Q: What is the target, and where does the binder sit?

A: It is a DUF2218 domain-containing protein from Pseudomonadota, possibly just one domain of it. The site is mostly helical and rich in arginine and histidine, with a patch of phenylalanine side chains.

Q: Here is the target sequence: MNQSISHIQTSKADRYLRQLCRHFSHKVPVAFDSQQGSISLPFGTCTLLAREGALTLTVSGNDIEKLEQVIGSHLERFAFRDALNVTWERTPKPLAQTVCKNQNIG

And here is the starting design, a 79-residue minibinder: MTIKELLKEAYRYFNELYKYFKEGNDDKFFEVLKKFLKQYPYYQNVIDNSKDISDIKEEAIDVALELKAEQEDYLLMQQ

The two are predicted to dock like this:
């Protein structure tokens, strides 16, 4: 299970979130408001967070390369005036782990 | 109309709207937008929910781009 994150600095974060979510909503399950969104593609999910001049995209699934390409290319097309270069940082998706925190209080 | 013809038409709408937007030619911009919304009424409520005339112009560019991306995606899925 793989995860990738992109951090985009833009004064139009809420606008790009709306545009991405609106575009995919005819095709796949989407839920969003002005600050958060979720796009459920067949090969994984993208979550979106628009906050304080930043758009954060988190993609997660079994075909992370395709998720990065699909989400990133659509954002770059929509943001043609801003010349955004969407870059991704791969991270391992955290597993649910409770061991160390529960035992650390002494 | 074929998918390729629909894509060419979407490209034309976007190019004309963006051209008149950059030129400040509001009369022609809204003439093209009227044709666009008559053909693609799905996008009408985006325009209706816009705050002012400046926001209408920005949203019009945005939805023309979304239509173009929709037709591009559809063509790729047919291949």
């Amino acid at each position: 299970m793989n995860q990738s994150i992109s951090h985009i600095q833009t004064s139009k974060a809420d606008r790009y979130l709306r545009q991405l979510c609106r575009h995919f909503s005819h095709k796949v399950p989407v839920a969003f408001d002005s600050q958060q969104g979720s796009i459920s593609l067949p090969f994984g999910t993208c979550t979106l967070l628009a906050r304080e001049g930043a758009l954060t995209l988190t993609v997660s699934g079994n075909d992370i390369e395709k998720l990065e390409q699909v989400i990133g290319s659509h954002l770059e097309r929509f943001a043609f005036r801003d010349a955004l270069n969407v870059t991704w940082e791969r991270t391992p998706k955290p597993l649910a782990q409770t061991v160390c925190k529960n035992q650390n209080i002494g | 109309m074929t998918i390729k013809e629909l894509l060419k038409e979407a490209y034309r709408y976007f190019n004309e709207l963006y051209k008149y937007f950059k030129e400040g030619n509001d009369d022609k911009f809204f003439e093209v937008l009227k044709k666009f919304l008559k053909q693609y009424p799905y996008y009408q409520n985006v325009i209706d929910n816009s705050k002012d005339i400046s926001d209408i112009k920005e949203e019009a560019i945005d939805v023309a781009l979304e239509l173009k991306a929709e037709q591009e995606d559809y063509l790729l899925m047919q291949q």

What is the evidence for how they interact?

A: All structures and binding effects here are computed predictions, with no experiments behind them.

Q: What happens when the starting binder takes the substitutions F14L and D62P?

A: It is predicted to bind far more weakly. Originally, binder Phe14 rests against target Phe80, while Asp62 engages the target's Arg15, Gln19 and Arg81. The variant cannot be placed reliably on the target. Proline probably disrupts the binder's fourth helix, which carries most of the interface, though its effect is not isolated.

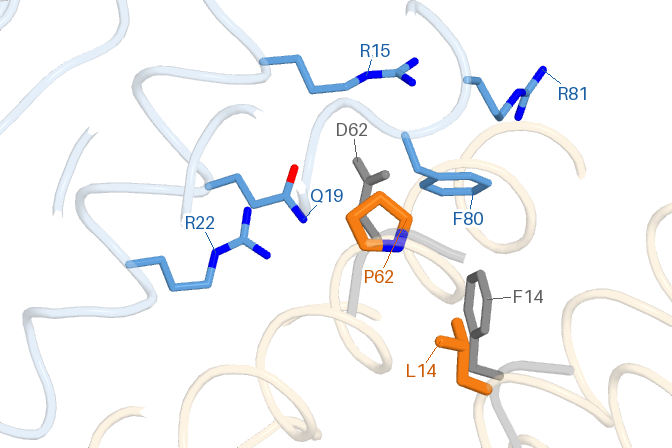
D62P and F14L near target Arg15, Gln19, Phe80 and Arg81, with old side chains gray, new ones orange and target residues blue. Here and below, any dashes link polar atoms that lie close in one sampled model; the text follows the consensus of the predictions, so the two can differ.

Q: What about F21W with D73N?

A: This variant ranks far worse than the start. Binder position 21 only grazes target Arg81 either way. Asp73 forms hydrogen bonds with target His23 and His74 and salt bridges with Lys27 and Arg77, whereas neutral Asn73 manages only hydrogen bonds to His74 and Arg77. The lost charge is a plausible cause.

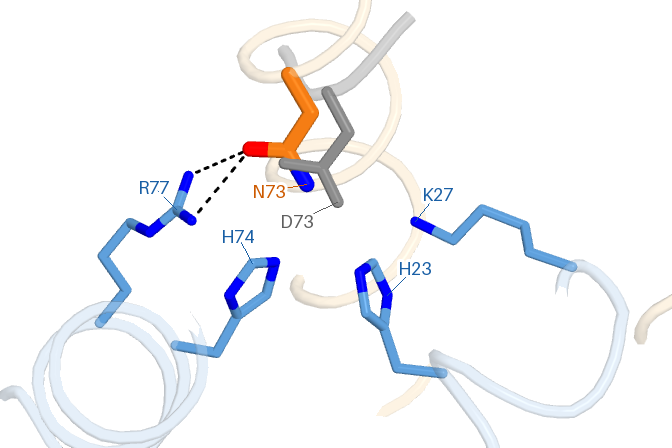
D73N beside target His23, Lys27, His74 and Arg77.

Q: And V46I with I61V?

A: The modelled interaction gets weaker. Binder position 46 still meets target Arg22, and position 61 still meets target Phe80, but the binder's Tyr18 loses contact with target Arg81. The smaller valine may loosen the packing in that corner.

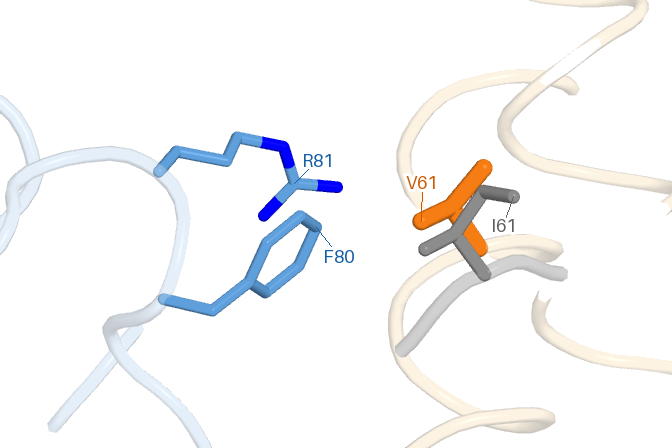
I61V near target Phe80 and Arg81.

Q: How do D55S and E58P fare?

A: The predicted effect is strongly negative, so the starting design stays. Its Asp55 and Glu58 form salt bridges with target Arg15 and Arg81 respectively. The variant has no trustworthy bound arrangement to inspect, but removing both acids and putting proline in a helix could each hurt.

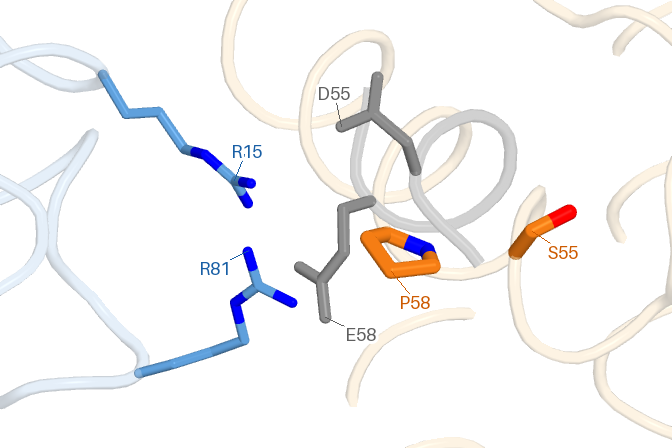
E58P and D55S with target Arg15 and Arg81.

Q: What do A69V and M77A do?

A: They come out ahead in the prediction, giving the best design so far. Binder Ala69 touches target Phe78, and the larger Val69 reaches Arg77 as well, while binder position 77 has no lasting contact before or after. Fuller packing may outweigh the polar contacts lost elsewhere, including the bridge from binder Glu59 to target Arg15, though neither substitution is tested alone.

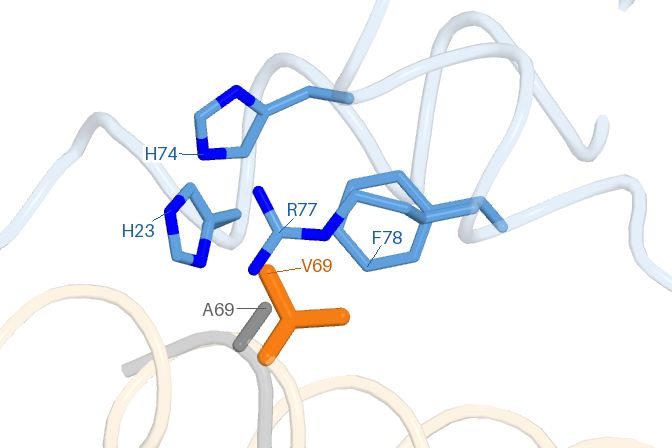
A69V among target His23, His74, Arg77 and Phe78.

Q: On that design, what about E59R and E70Y?

A: The variant is predicted to bind more tightly, and both substitutions carry forward. Binder Glu59 has salt bridges to target Arg18 and Arg22, whereas Arg59 puts a like charge near Arg18, which does not explain a gain. However, Tyr70 lies against target His26, which Glu70 only skims, and the binder's Glu66 and Asp73 regain links to target Gln19 and Lys27. These gains may outweigh the repulsion.

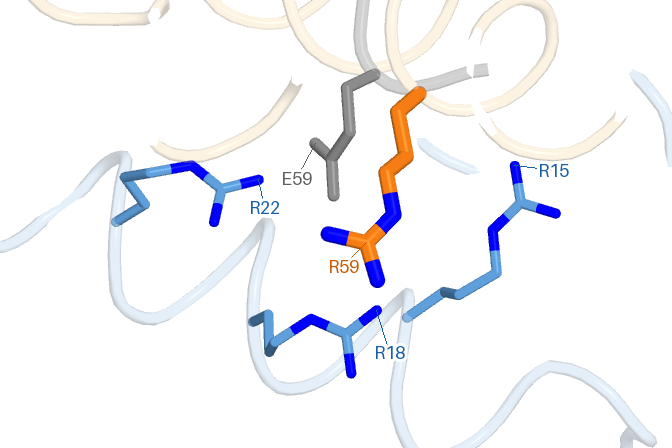
E59R facing target Arg15, Arg18 and Arg22.

Q: Suppose R59E is combined with D73L?

A: The modelled interaction gets much weaker. Binder Glu59 trades repulsion for salt bridges with target Arg15, Arg18 and Arg22, but Leu73 merely leans on target His74, abandoning the aspartate's whole polar network. That network appears to matter more than the recovered bridges.

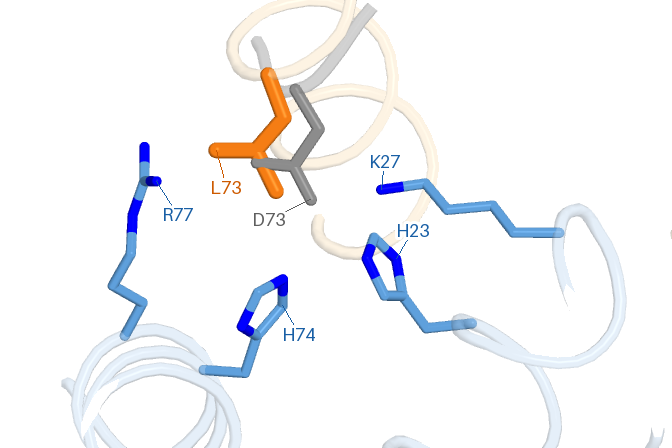
D73L beside target His23, Lys27, His74 and Arg77.

Q: And F21M with D73E?

A: That pair comes out far behind in the prediction. The contacts hardly explain it: Glu73 keeps the aspartate's partners, and Met21 remains at the fringe of target Arg81. Binder Arg59 does come near target Arg15, and the longer glutamate may shift the helix unfavorably.

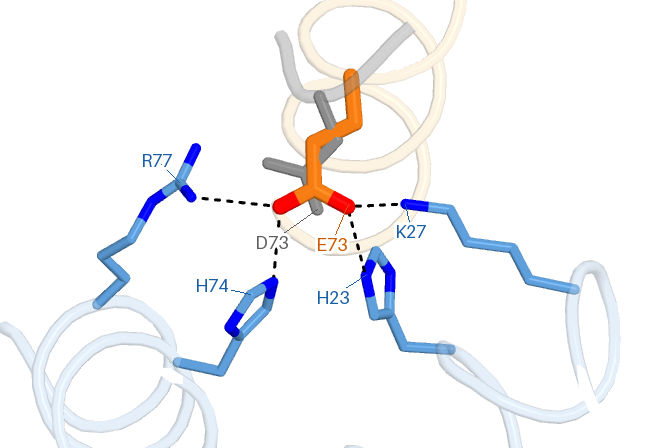
D73E with target His23, Lys27, His74 and Arg77.

Q: What comes of Y18L and E58A?

A: The variant ranks worse. Binder Tyr18 covers target Phe80 and Arg81, but leucine reaches only Phe80. Ala58 cannot make the glutamate's salt bridges to target Arg15 and Arg81, and binder Ile61 slips off Phe80. Both packing and charge pairing seem to suffer.

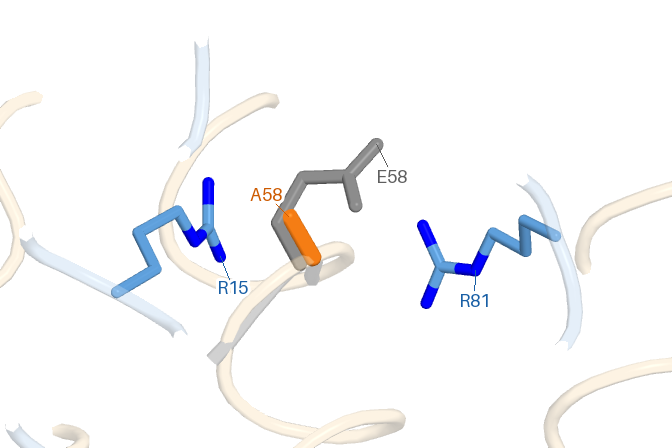
E58A near target Arg15 and Arg81.

Q: How about L17I with R59N?

A: The predicted effect is positive, and this becomes the best design so far. Binder Asn59 forms a hydrogen bond with target Arg15, where Arg59 sits close to the similarly charged Arg18. Relief of repulsion is a likely reason. Binder position 17 has no persistent target contact in either form, but could contribute indirectly.

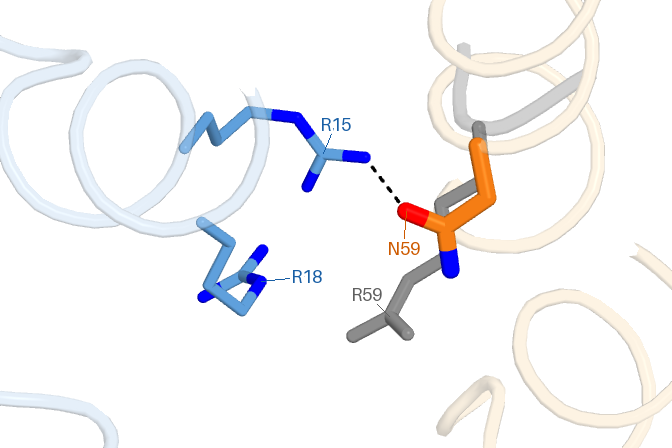
R59N beside target Arg15 and Arg18.

Q: From there, what do E66H and E72D do?

A: Binding is predicted to be much weaker. Binder Glu66 forms a hydrogen bond with target Gln19 and a salt bridge with Arg22, and also touches Phe78. His66 simply rests against target Arg22 and His23. Asp72 preserves the bridge to target Arg77, so suspicion falls mainly on position 66.

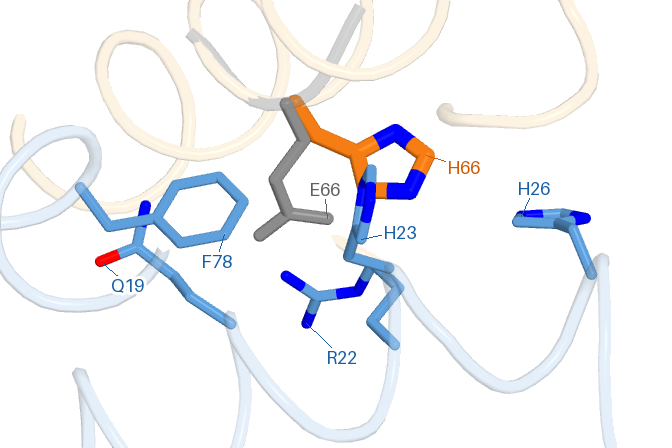
E66H among target Gln19, Arg22, His23 and Phe78.

Q: What about F14T with Y18R?

A: They come out behind in the prediction. Thr14 loses the phenylalanine's contact with target Phe80, and Arg18 on the binder keeps Phe80 but loses target Arg81. Binder Ile61 parts from both, and Glu58 loses its bridge to Arg81. The two aromatic rings may help organize this end of the interface.

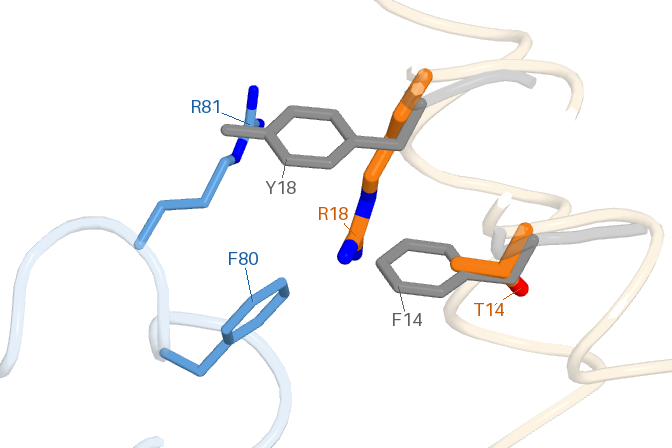
Y18R and F14T near target Phe80 and Arg81.

Q: And F29L with Y42S?

A: The variant ranks about the same and is not carried forward. Binder position 29 makes no sustained target contact either way. Ser42 gives up the tyrosine's contact with target His26, suggesting that this contact contributes little.

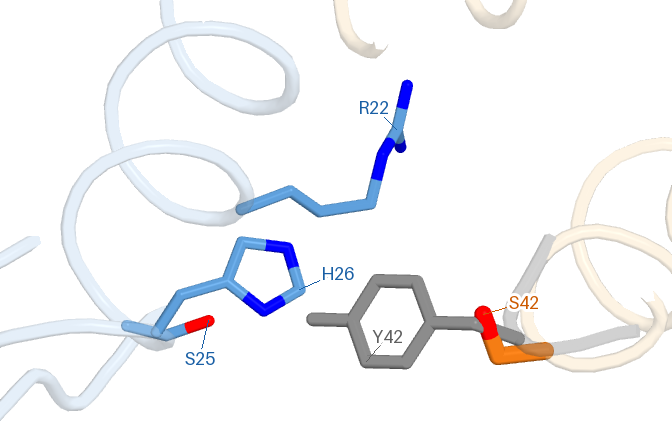
Y42S with target Arg22, Ser25 and His26.

Q: What happens with E58A and E66Q?

A: The modelled interaction weakens greatly. Binder Ala58 loses the salt bridge to target Arg81. Gln66 stays against target Arg22 and Phe78, but exchanges the Arg22 salt bridge for a hydrogen bond and loses Gln19. Removing two negative charges from this basic site probably explains the drop.

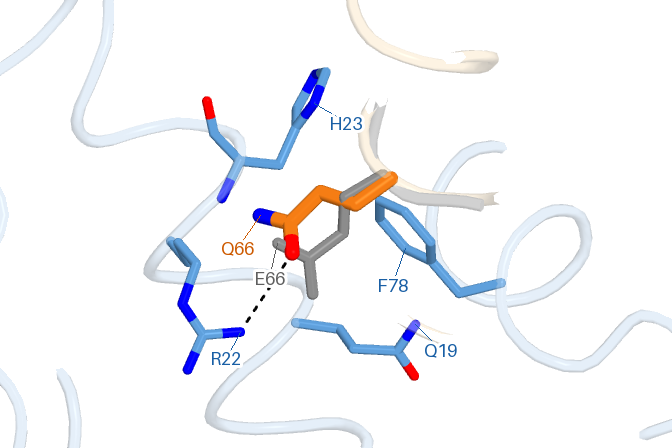
E66Q among target Gln19, Arg22, His23 and Phe78.

Q: How does E58V with V69I compare?

A: It ranks far worse. Binder Val58 still touches target Arg15 but cannot pair with Arg81, which also loses contact with binder Ile61. Ile69 meets target Arg77 and Phe78 just as valine does. The missing bridge, crowding at position 69, or both could be responsible.

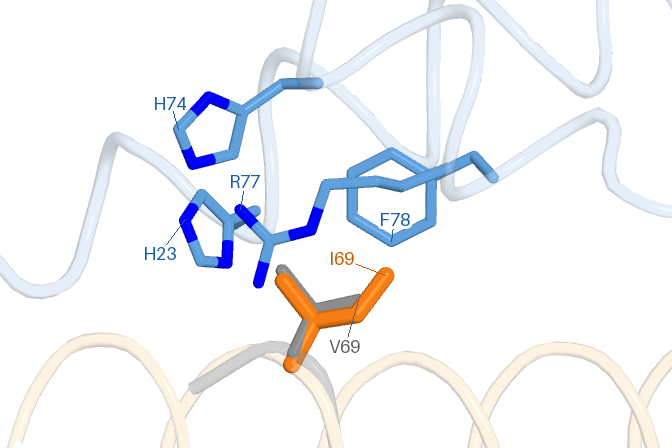
V69I beside target His23, His74, Arg77 and Phe78.

Q: What about Y18W and Y42E?

A: Predicted binding is essentially unchanged, so the best design so far stays. Binder Trp18 covers target Phe80 and Arg81 as tyrosine does, suggesting that another large aromatic ring can serve. Glu42 lets go of target His26, again with little apparent cost.

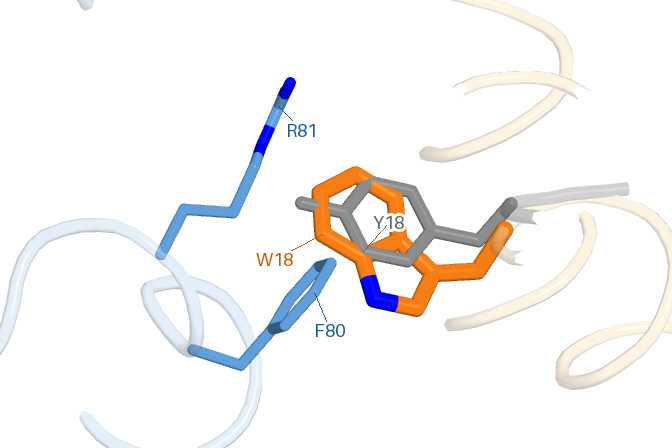
Y18W against target Phe80 and Arg81.

Q: And V46E together with Y70N?

A: The predicted effect is negative. Binder Glu46 keeps the valine's contact with target Arg22 and adds salt bridges to Arg18 and Arg22. Asn70 replaces the ring contact on target His26 with a hydrogen bond to Lys27. The new polar contacts may not repay the lost packing and the cost of shedding water.

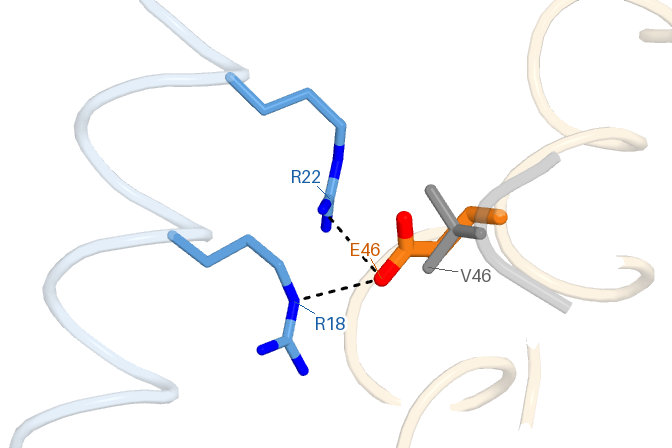
V46E near target Arg18 and Arg22.

Q: What do N59E and Y70S give?

A: This variant is predicted to bind more weakly. Binder Glu59 replaces a hydrogen bond to target Arg15 with salt bridges to Arg15 and Arg18, while Ser70 leaves target His26 and forms a hydrogen bond with His23. Once more, added bridges seem not to compensate for removing the tyrosine.

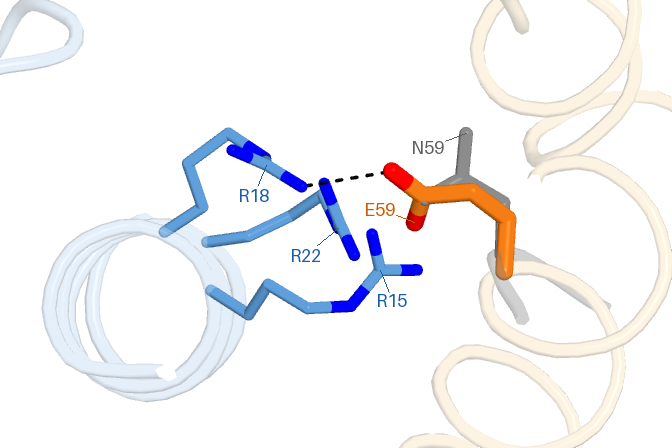
N59E facing target Arg15, Arg18 and Arg22.

Q: How do E58D and I61T fare?

A: They rank worse. Binder Asp58 keeps the charge but loses the bridge to target Arg81, presumably because it is shorter. The smaller, more polar Thr61 loses the isoleucine's snug contact with target Phe80 and Arg81. Either loss could account for the result.

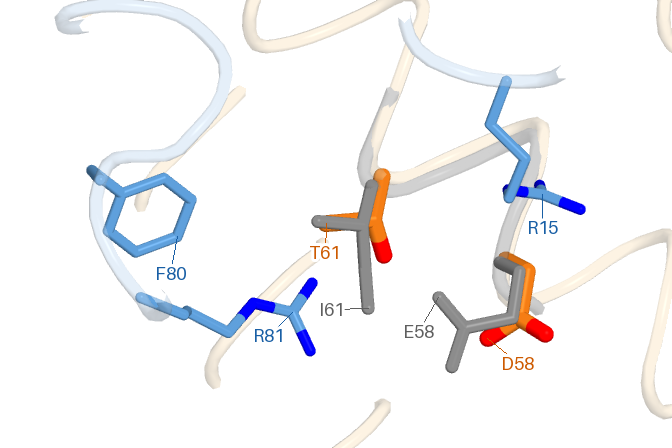
I61T and E58D with target Arg15, Phe80 and Arg81.

Q: Which design is best overall?

A: The one carrying L17I, E59N, A69V, E70Y and M77A relative to the start. It is predicted to bind far more tightly than the starting design, and its interface is modelled with confidence.

Its sequence is: MTIKELLKEAYRYFNEIYKYFKEGNDDKFFEVLKKFLKQYPYYQNVIDNSKDISDIKENAIDVALELKVYQEDYLLAQQ

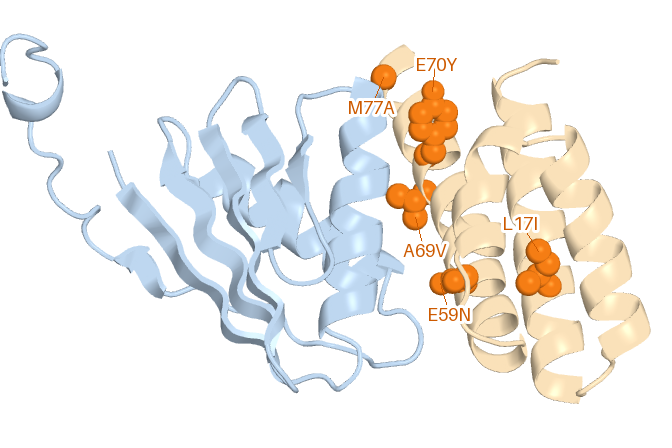
The whole final complex, with the target pale blue, the binder pale orange and side chains that differ from the start as orange spheres.

Q: So what does this target want from a binder?

A: The predictions favor precisely placed acids along the binder's fourth helix: Asp73 for target His23, His74 and Arg77, Glu66 for target Gln19 and Arg22, and Glu58 for target Arg81. Binder Asp55 and Asp62 also pair with target Arg15, and Glu72 with target Arg77.

They also favor hydrophobic cover for target Phe78 and Phe80, supplied by the binder's Phe14, Ile61, Leu65, Val69 and a large aromatic at position 18. Tyrosine at binder position 70 appears to suit target His26, neutral asparagine serves at 59, and position 42 looks tolerant.

The predictions argue against proline in the fourth helix, smaller side chains around target Phe80, and neutralizing binder positions 58, 66 or 73. Even variants that swap aspartate and glutamate at 58 or 73 fall behind, and extra salt bridges do not guarantee a gain. Because the substitutions come in pairs, each preference at a single position remains an inference.